# An antibody against a histidine-bearing helix of Sjogrens syndrome scleroderma autoantigen 1

A histidine, able both to hydrogen-bond and to pack with its flat ring, stood among glutamates on a helix of the target, Sjogrens syndrome scleroderma autoantigen 1 from an unclassified Candidatus Hadarchaeia. The binder was an antibody Fv. All structures and binding outcomes described here were computed, and none came from an experiment.

Target sequence: MEEKDVKKMAELLLAGGKMLSQHCQICKSPLFEFKGKIICPIHGEKTKAEPETKKLELPHAEIEHILSEKLASLAEELRGENKKDEMNRILNLMKSILDLLEKLKTGQ

Starting antibody: VH: EVKLDETGGGLVQPGRPMKLSCVASGFTLEYFSMNWVRQSPEKGLEWVAQIKSESEGGETYYSDSVKGRFTISRDDSKSSVYLQMNNLRVEDMGIYYCTGGGIFSSYWGQGTSVTVSS VL: DVVMTQTPLSLPVSLGDQASISCRSSQSLFPFLFLLFFRWYLQKPGQSPKVLIYKASDRASGVPDRFSGSGSGTDFTLKISRVEAEDLGVYFCSQNLQRPVTFGGGTKLEIK

Backbone model:
Amino acid sequence: MEEKDVKKMAELLLAGGKMLSQHCQICKSPLFEFKGKIICPIHGEKTKAEPETKKLELPHAEIEHILSEKLASLAEELRGENKKDEMNRILNLMKSILDLLEKLKTGQ
Amino acid sequence: EVKLDETGGGLVQPGRPMKLSCVASGFTLEYFSMNWVRQSPEKGLEWVAQIKSESEGGETYYSDSVKGRFTISRDDSKSSVYLQMNNLRVEDMGIYYCTGGGIFSSYWGQGTSVTVSS
Amino acid sequence: DVVMTQTPLSLPVSLGDQASISCRSSQSLFPFLFLLFFRWYLQKPGQSPKVLIYKASDRASGVPDRFSGSGSGTDFTLKISRVEAEDLGVYFCSQNLQRPVTFGGGTKLEIK
């Protein structure tokens, strides 16, 4: 679940989604605003279940920090992994996060 | 502005307990894994303990030198991290820093001094 | 544990000199990851440590370009091209890839 959460979050951020301060009530993933809709990376669109009121877009510094925490967790998983296919999946996720972090730094 | 404020240090006799507190402001503590790092003239900078963010499972980790004696905890509703130190030893003496951050963020408090003397 | 060994322990300089500080790690587990989690800190007198360089070579915000970091594997170097008074203090290397997080013993940069 953490791997799928991270991958979907990265895809939303790369597509221009805005990470919100609100969390999904079911899985606790940060919610995203994308093309006018509120989306949980795992559970999908939330148009009927929640008000359309956006509370707060997280500051870039907090988004960078959240991504850094995920990166650290992936590095821990990688250190414990011996199977090449799993190592490659973890490395690809880490690369995606690093690319996002670079985008956030330059897009200031 | 991110700020970490450590309190609770002071003078303590060997074998006695002490509790340190760290209050965070300027960020949402709930997303952060937090650490205690101490500094002494003899050992320099030494990692003491970590508590993972709730979203990462909330697990705790300790250096071998403090395992079984120290307990790190957090109360995200109070934006606080704690270090309960039991059975303090002279080698635990130093400045204790509350730190947080991932790869690109490194927040450090000003530190609180712990003196262990008989 | 990953042992981080810094040299020299004390580095007296004149203002305007170049300074060079070395850090060697006892292990090179996952070298591509080790670079990512390698840092340099500066601790000025009376202050807590502040990060100077991330990822062995990336300067933190506000750090002047006279600071440069390099290295790979187990050997890392911090260089200051023209030392200024505000650069004085103790420099630490650190790795936070593997618990316990470990730091070098420090290099005190001071005026001759």

Antibody residues carry H: for the heavy chain or L: for the light chain, numbered sequentially along each, and target residues have no prefix. Every variant was made from the best design so far and compared with it.

## The heavy-chain loops along the acidic helix

The first replacement was H:F27T, in CDR-H1. The starting antibody could not be placed reliably on the target, so the phenylalanine had no assignable contacts. The variant was predicted to bind more tightly and became the best design so far. It took up a defined position, with the threonine just grazing E62 and H65. Such faint contact suggested that the benefit lay in removing bulk or reshaping the loop.

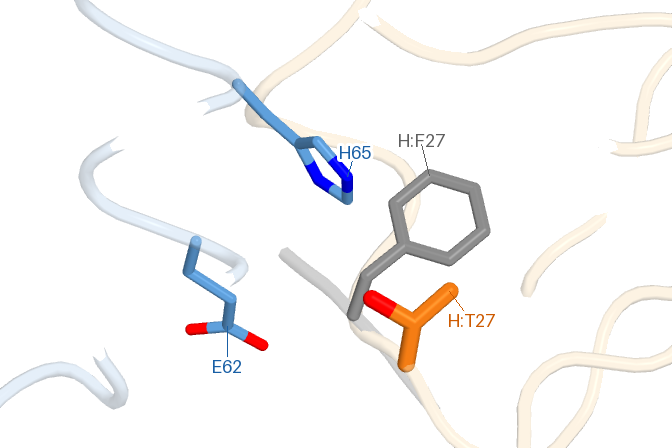
H:F27T near E62 and H65, with the old side chain gray, the new one orange and target residues blue. Throughout, dashed lines are the polar contacts of just the one model drawn; the text follows the consensus of the predictions, so the two can differ.

H:K52L + H:E56K altered CDR-H2, where H:K52 formed salt bridges with E69 and E76, and H:E56 lay against E69 and K70 while hydrogen-bonding to S73. The calculation strongly disfavored the pair, and no dependable complex emerged. Leucine could not pair with the glutamates, and the new lysine may have been repelled by K70, but the effects could not be separated.

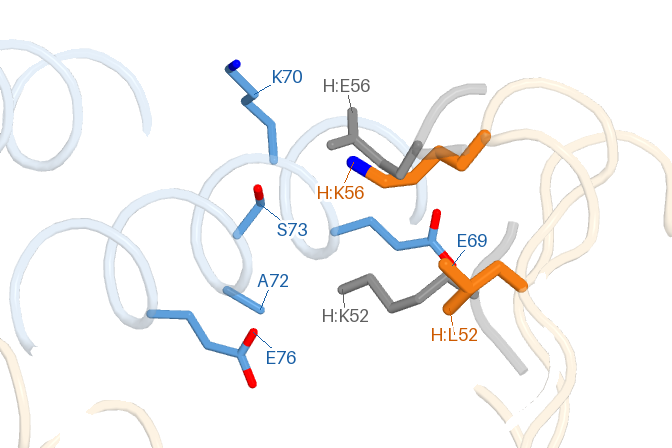
H:K52L + H:E56K with E69, K70, A72, S73 and E76.

## CDR-H3 and the light-chain loops

In H:Y107F + L:L36I, the original tyrosine both packed against H65 and hydrogen-bonded to it, and the leucine rested on L98. Conservative as it looked, this variant was expected to be a much weaker binder, and its placement became uncertain. Loss of the tyrosine hydroxyl was one plausible cause, and a poorer fit of the β-branched isoleucine another.

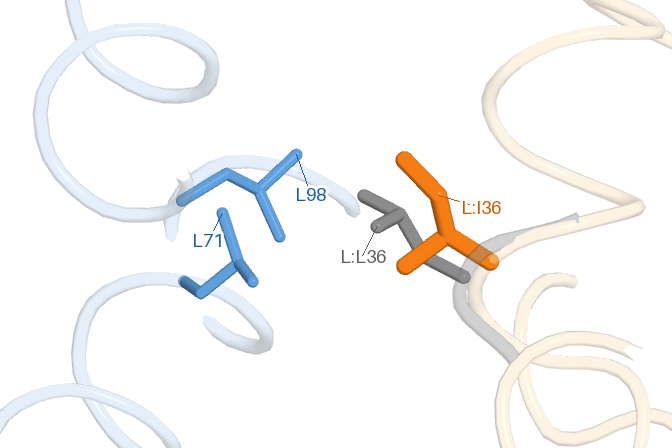
L:L36I beside L71 and L98.

H:I103L + L:L97F changed the third loop of each chain. H:I103 made backbone hydrogen bonds with E64 and S68 and packed against S68, L71 and L101, while L:L97 met R79 through packing and a backbone hydrogen bond. The calculation favored this variant, and both replacements were carried forward. The backbone bonds survived and H:L103 still touched L71 and L101, although its packing on S68 lapsed, as did that of L:L33 on L78. L:F97 remained against R79. An aromatic face may have suited arginine's flat, charged group, but the contacts did not reveal which replacement helped.

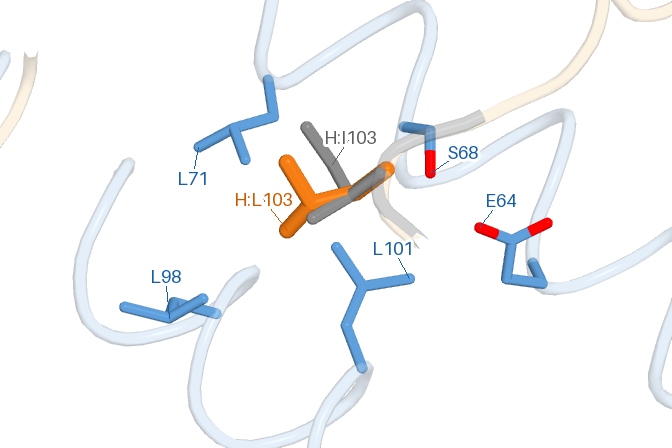
H:I103L among E64, S68, L71, L98 and L101.

H:Y107H exchanged the tyrosine that packed and hydrogen-bonded at H65 for a smaller polar ring. Predicted binding was weaker. The new histidine only brushed H65, probably because it was too short to reproduce the tyrosine's contacts.

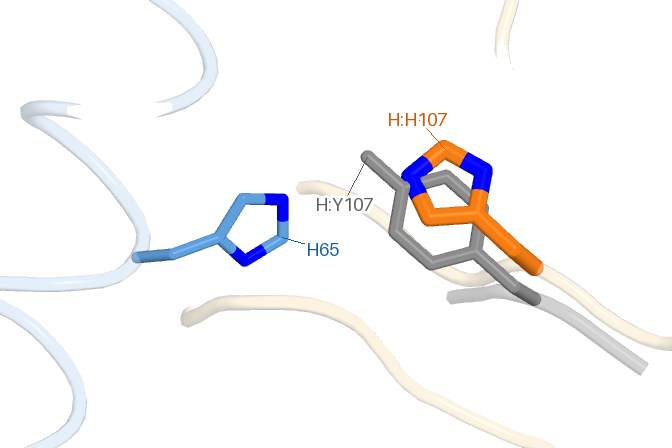
H:Y107H next to H65.

## The charged contacts of CDR-H2 and CDR-L2

Next came H:S53N + L:K55R. The serine sat against E69, hydrogen-bonding through both backbone and side chain, and the lysine formed a salt bridge with E102 close to the like-charged K105. This combination was predicted to bind worse. Arginine preserved the lysine's contacts, whereas asparagine hardly reached E69. L:L33 regained L78, but H:S105 and H:Y107 lost their hydrogen bonds to H65, and H:E56 its packing on K70. The pattern pointed tentatively to the larger residue at H:53 disturbing a close fit.

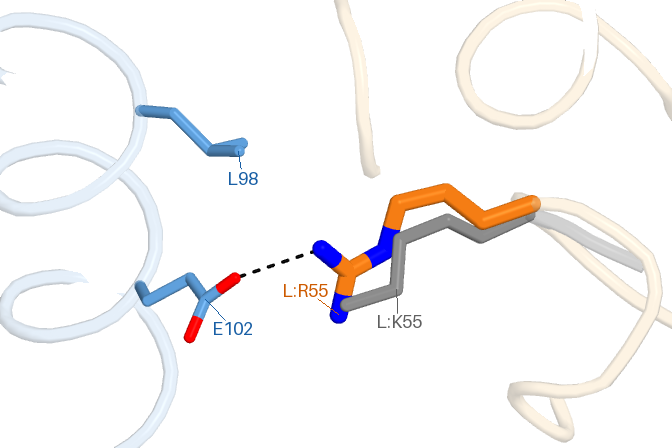
L:K55R with L98 and E102.

L:K55Q + L:D58E addressed both partners of E102 and K105. L:K55 bridged to E102 and L:D58 to K105, each also lying near the target residue of its own charge. The variant was predicted to bind far more weakly. Glutamate maintained the bridge to K105, but glutamine found no lasting partner. H:L103 came off L101, and H:F104 lost E102 while gaining E64. Removing the positive charge probably left E102 uncompensated beside an acidic antibody residue.

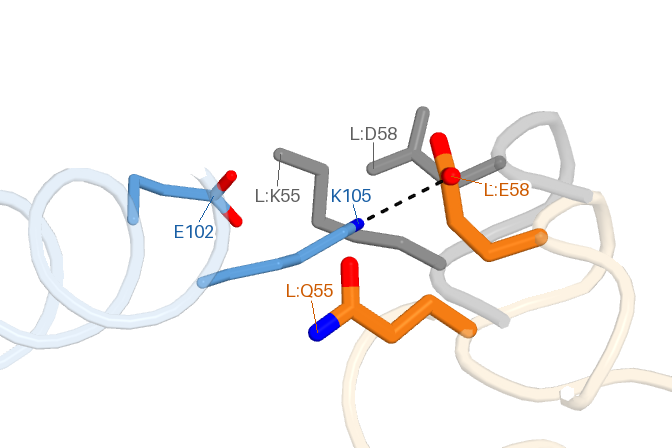
L:K55Q + L:D58E facing E102 and K105.

## CDR-H1 and the contacts at E76 and R79

H:T27F + L:F97L restored two starting residues, replacing a threonine that skimmed E62 and H65 and a phenylalanine that packed and backbone-bonded at R79. The result was strongly disfavored by the calculation, with no trustworthy binding geometry. Since L:L97 had earlier been compatible with a defined complex and H:F27 had not, the heavy-chain phenylalanine was the likelier cause.

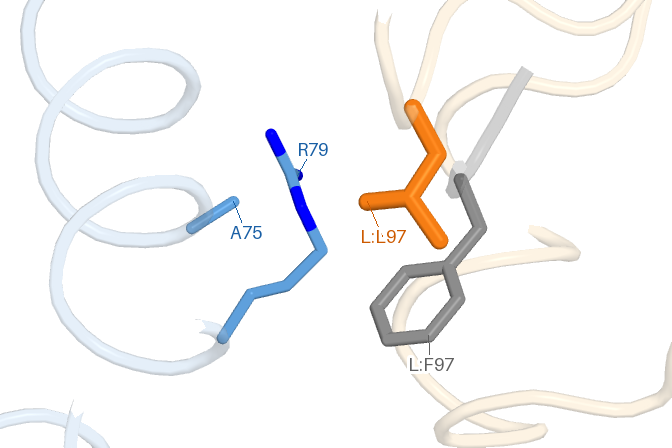
L:F97L near A75 and R79.

In H:E30K + H:F32I, the glutamate had no persistent target contact and the phenylalanine lay against H65. This variant was expected to be a stronger binder and became the best design so far. The lysine also lacked a steady partner, while isoleucine kept the packing on H65. H:Y31 gained contact with H23, although the hydrogen bonds from H:S33 to E69 and from H:S105 to H65 disappeared. The charge reversal may have suited the acidic helix at a distance, or the smaller side chain may have let the loop settle; neither was tested alone.

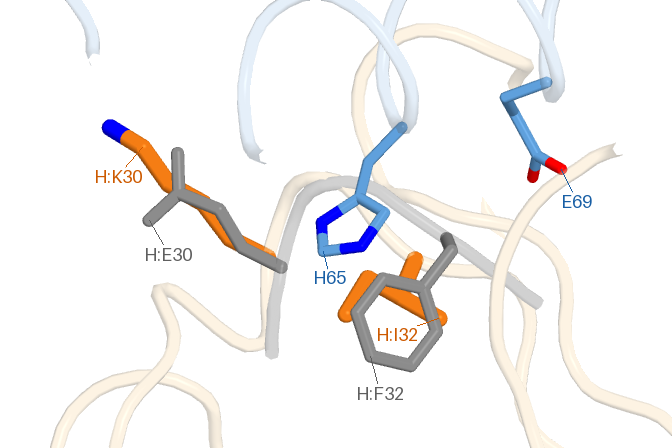
H:E30K + H:F32I with H65 and E69.

H:S33R + H:S53K placed positive charges near E69, which H:S33 scarcely touched and H:S53 held through packing and hydrogen bonds. Binding was predicted to be much worse, and the antibody could no longer be positioned with confidence. The charges were complementary, but the long side chains probably did not fit where serines had been.

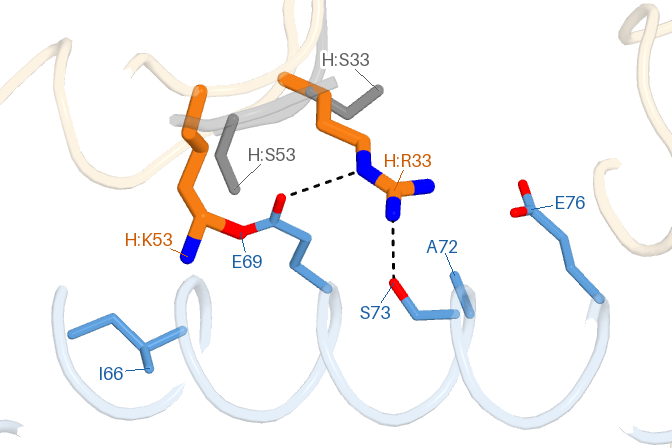
H:S33R + H:S53K around I66, E69, A72, S73 and E76.

L:D58W + L:R99Y substituted aromatic rings for the aspartate that bridged to K105 near E102 and the arginine that bridged to E76. The calculation disfavored this by a wide margin. Tryptophan packed against E102 and K105, and tyrosine hydrogen-bonded to E76. L:F32 gained L98 and H:S33 bonded to E69 again, while H:K52 lost its bond to S73. The new contacts apparently did not make up for the lost ion pairs.

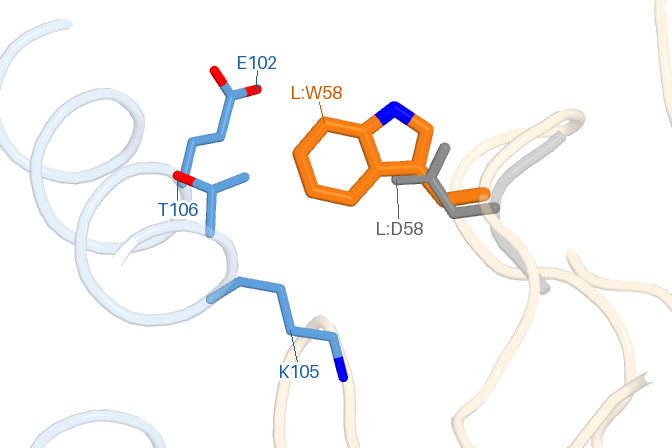
L:D58W alongside E102, K105 and T106.

H:K52E reversed the charge of the lysine that bridged E69 and E76 and hydrogen-bonded to S73. The variant was predicted to bind far more weakly. The glutamate lay near the like-charged E76, and H:E56 also lost its bond to S73. As a single replacement, this gave good grounds to infer that the acidic patch needed a positive partner.

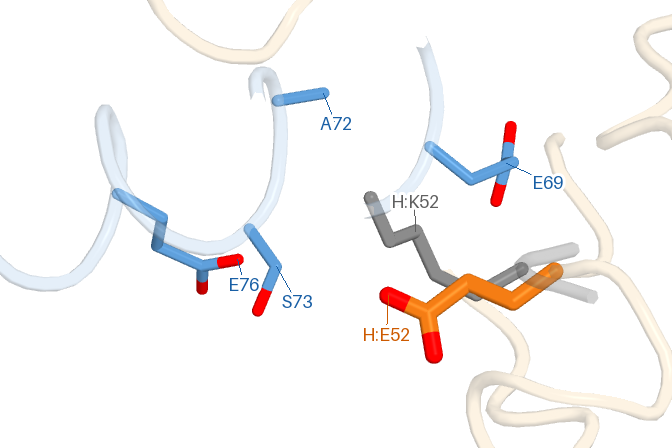
H:K52E with E69, A72, S73 and E76.

## The surroundings of E62, H65 and E69

H:T27N + H:Y107R replaced the threonine at the fringe of E62 and H65 together with the tyrosine that packed and bonded at H65. A much weaker binder was expected. Neither new residue held a stable contact, and the antibody shifted on the target. H:T28 lost its backbone bond to E62, H:Y31 left H23, and H:S53 no longer packed on E69. Flexible arginine may have been a poor substitute for the ring, though asparagine could have contributed.

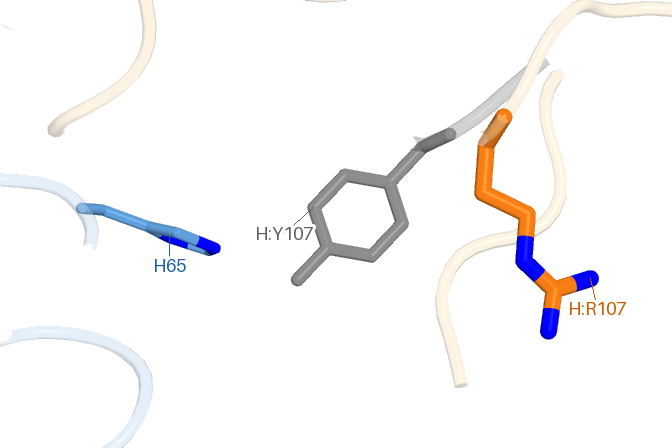
H:Y107R near H65.

H:Y107T put a short, hydroxyl-bearing side chain in place of the same tyrosine at H65. It was predicted to bind far worse. Threonine made no sustained contact, and the backbone bonds from H:T28 to E62 and from H:L103 to E64 vanished, along with the packing of H:Y31 on H23. Gains for H:S33 at E69 and L:F37 at A72 did not compensate. A hydroxyl without the tyrosine's reach seemed insufficient to steady the neighboring loops.

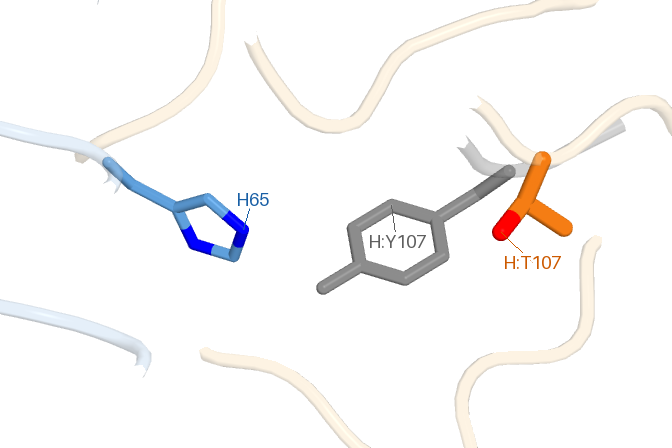
H:Y107T beside H65.

H:T27Q + H:S53D changed the threonine lightly touching E62 and H65 and the serine bonded closely to E69. The calculation strongly disfavored this variant. Glutamine merely grazed A61, and aspartate brought a negative charge next to E69. H:S33 regained its bond to E69, but H:T28 lost its backbone bond to E62 and H:K52 its bond to S73. Repulsion at E69 was a likely factor, perhaps compounded by the longer residue at H:27.

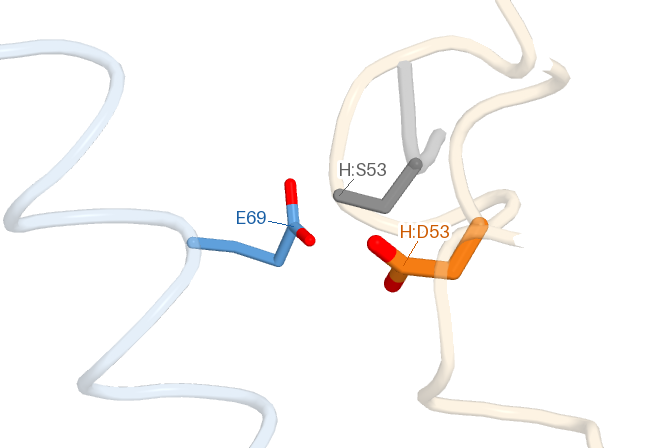
H:S53D next to E69.

H:Y31T + L:L36G shortened a tyrosine that spanned H23, L58, E62 and I66 and removed the leucine side chain resting on L98. Predicted binding was far weaker, and no reliable complex was obtained. Both replacements took away packing surface, and glycine may also have loosened CDR-L1.

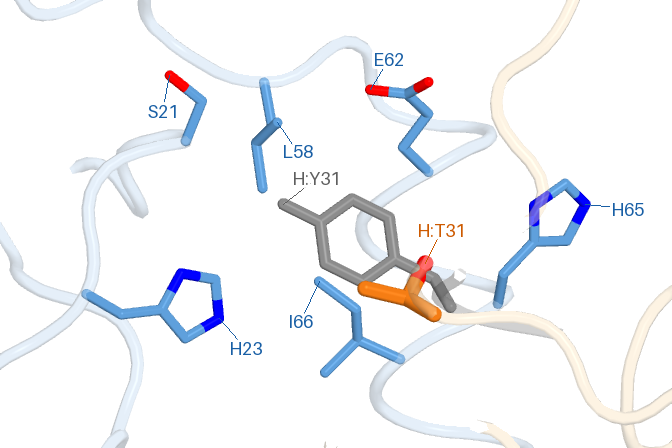
H:Y31T, laid onto the earlier design's pose, with S21, H23, L58, E62, H65 and I66.

H:Y31Q + H:Y107R replaced both that broadly packed CDR-H1 tyrosine and the one bonded to H65. This variant was expected to be a far weaker binder, again without a dependable placement. Flexible polar chains probably could not reproduce the rings' packing, although the cost at H:31 could not be separated from that at H:107.

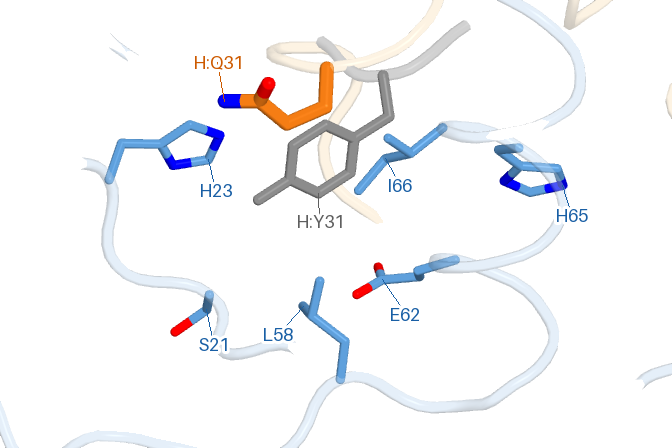
H:Y31Q, laid onto the earlier design's pose, with S21, H23, L58, E62, H65 and I66.

## What the target asked of a binder

The best design overall carried H:F27T + H:E30K + H:F32I + H:I103L + L:L97F. It was predicted to bind far more tightly than the starting antibody, with moderate confidence in the modelled interface.

Final antibody: VH: EVKLDETGGGLVQPGRPMKLSCVASGTTLKYISMNWVRQSPEKGLEWVAQIKSESEGGETYYSDSVKGRFTISRDDSKSSVYLQMNNLRVEDMGIYYCTGGGLFSSYWGQGTSVTVSS VL: DVVMTQTPLSLPVSLGDQASISCRSSQSLFPFLFLLFFRWYLQKPGQSPKVLIYKASDRASGVPDRFSGSGSGTDFTLKISRVEAEDLGVYFCSQNFQRPVTFGGGTKLEIK

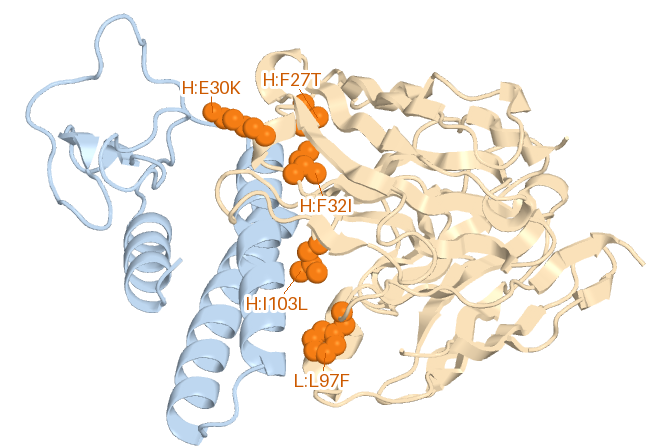
The final complex, with the target pale blue, the binder pale orange and side chains that differ from the start as orange spheres.

The predictions most clearly favored tyrosine at H:107 to pack and hydrogen-bond at H65, lysine at H:52 between E69 and E76, and threonine over phenylalanine at H:27, each supported by a single replacement. Paired replacements suggested keeping a small, neutral serine at H:53 against E69, a broad ring at H:31 over H23, L58, E62 and I66, and complementary charges at L:55, L:58 and L:99 for E102, K105 and E76. H:K30 with H:I32, and H:L103 with L:F97, were favored only as pairs.

In the final model, nonpolar side chains at H:103, H:104, L:30, L:33, L:36 and L:37 covered the hydrophobic surface of L71, L78, M87, M94, L98 and L101, though most were never varied. Backbone hydrogen bonds secured E62, E64, S68 and R79. The predictions argued against acids at H:52 or H:53, long side chains crowded against E69, shortening the contact tyrosines, and trading salt bridges for neutral contacts.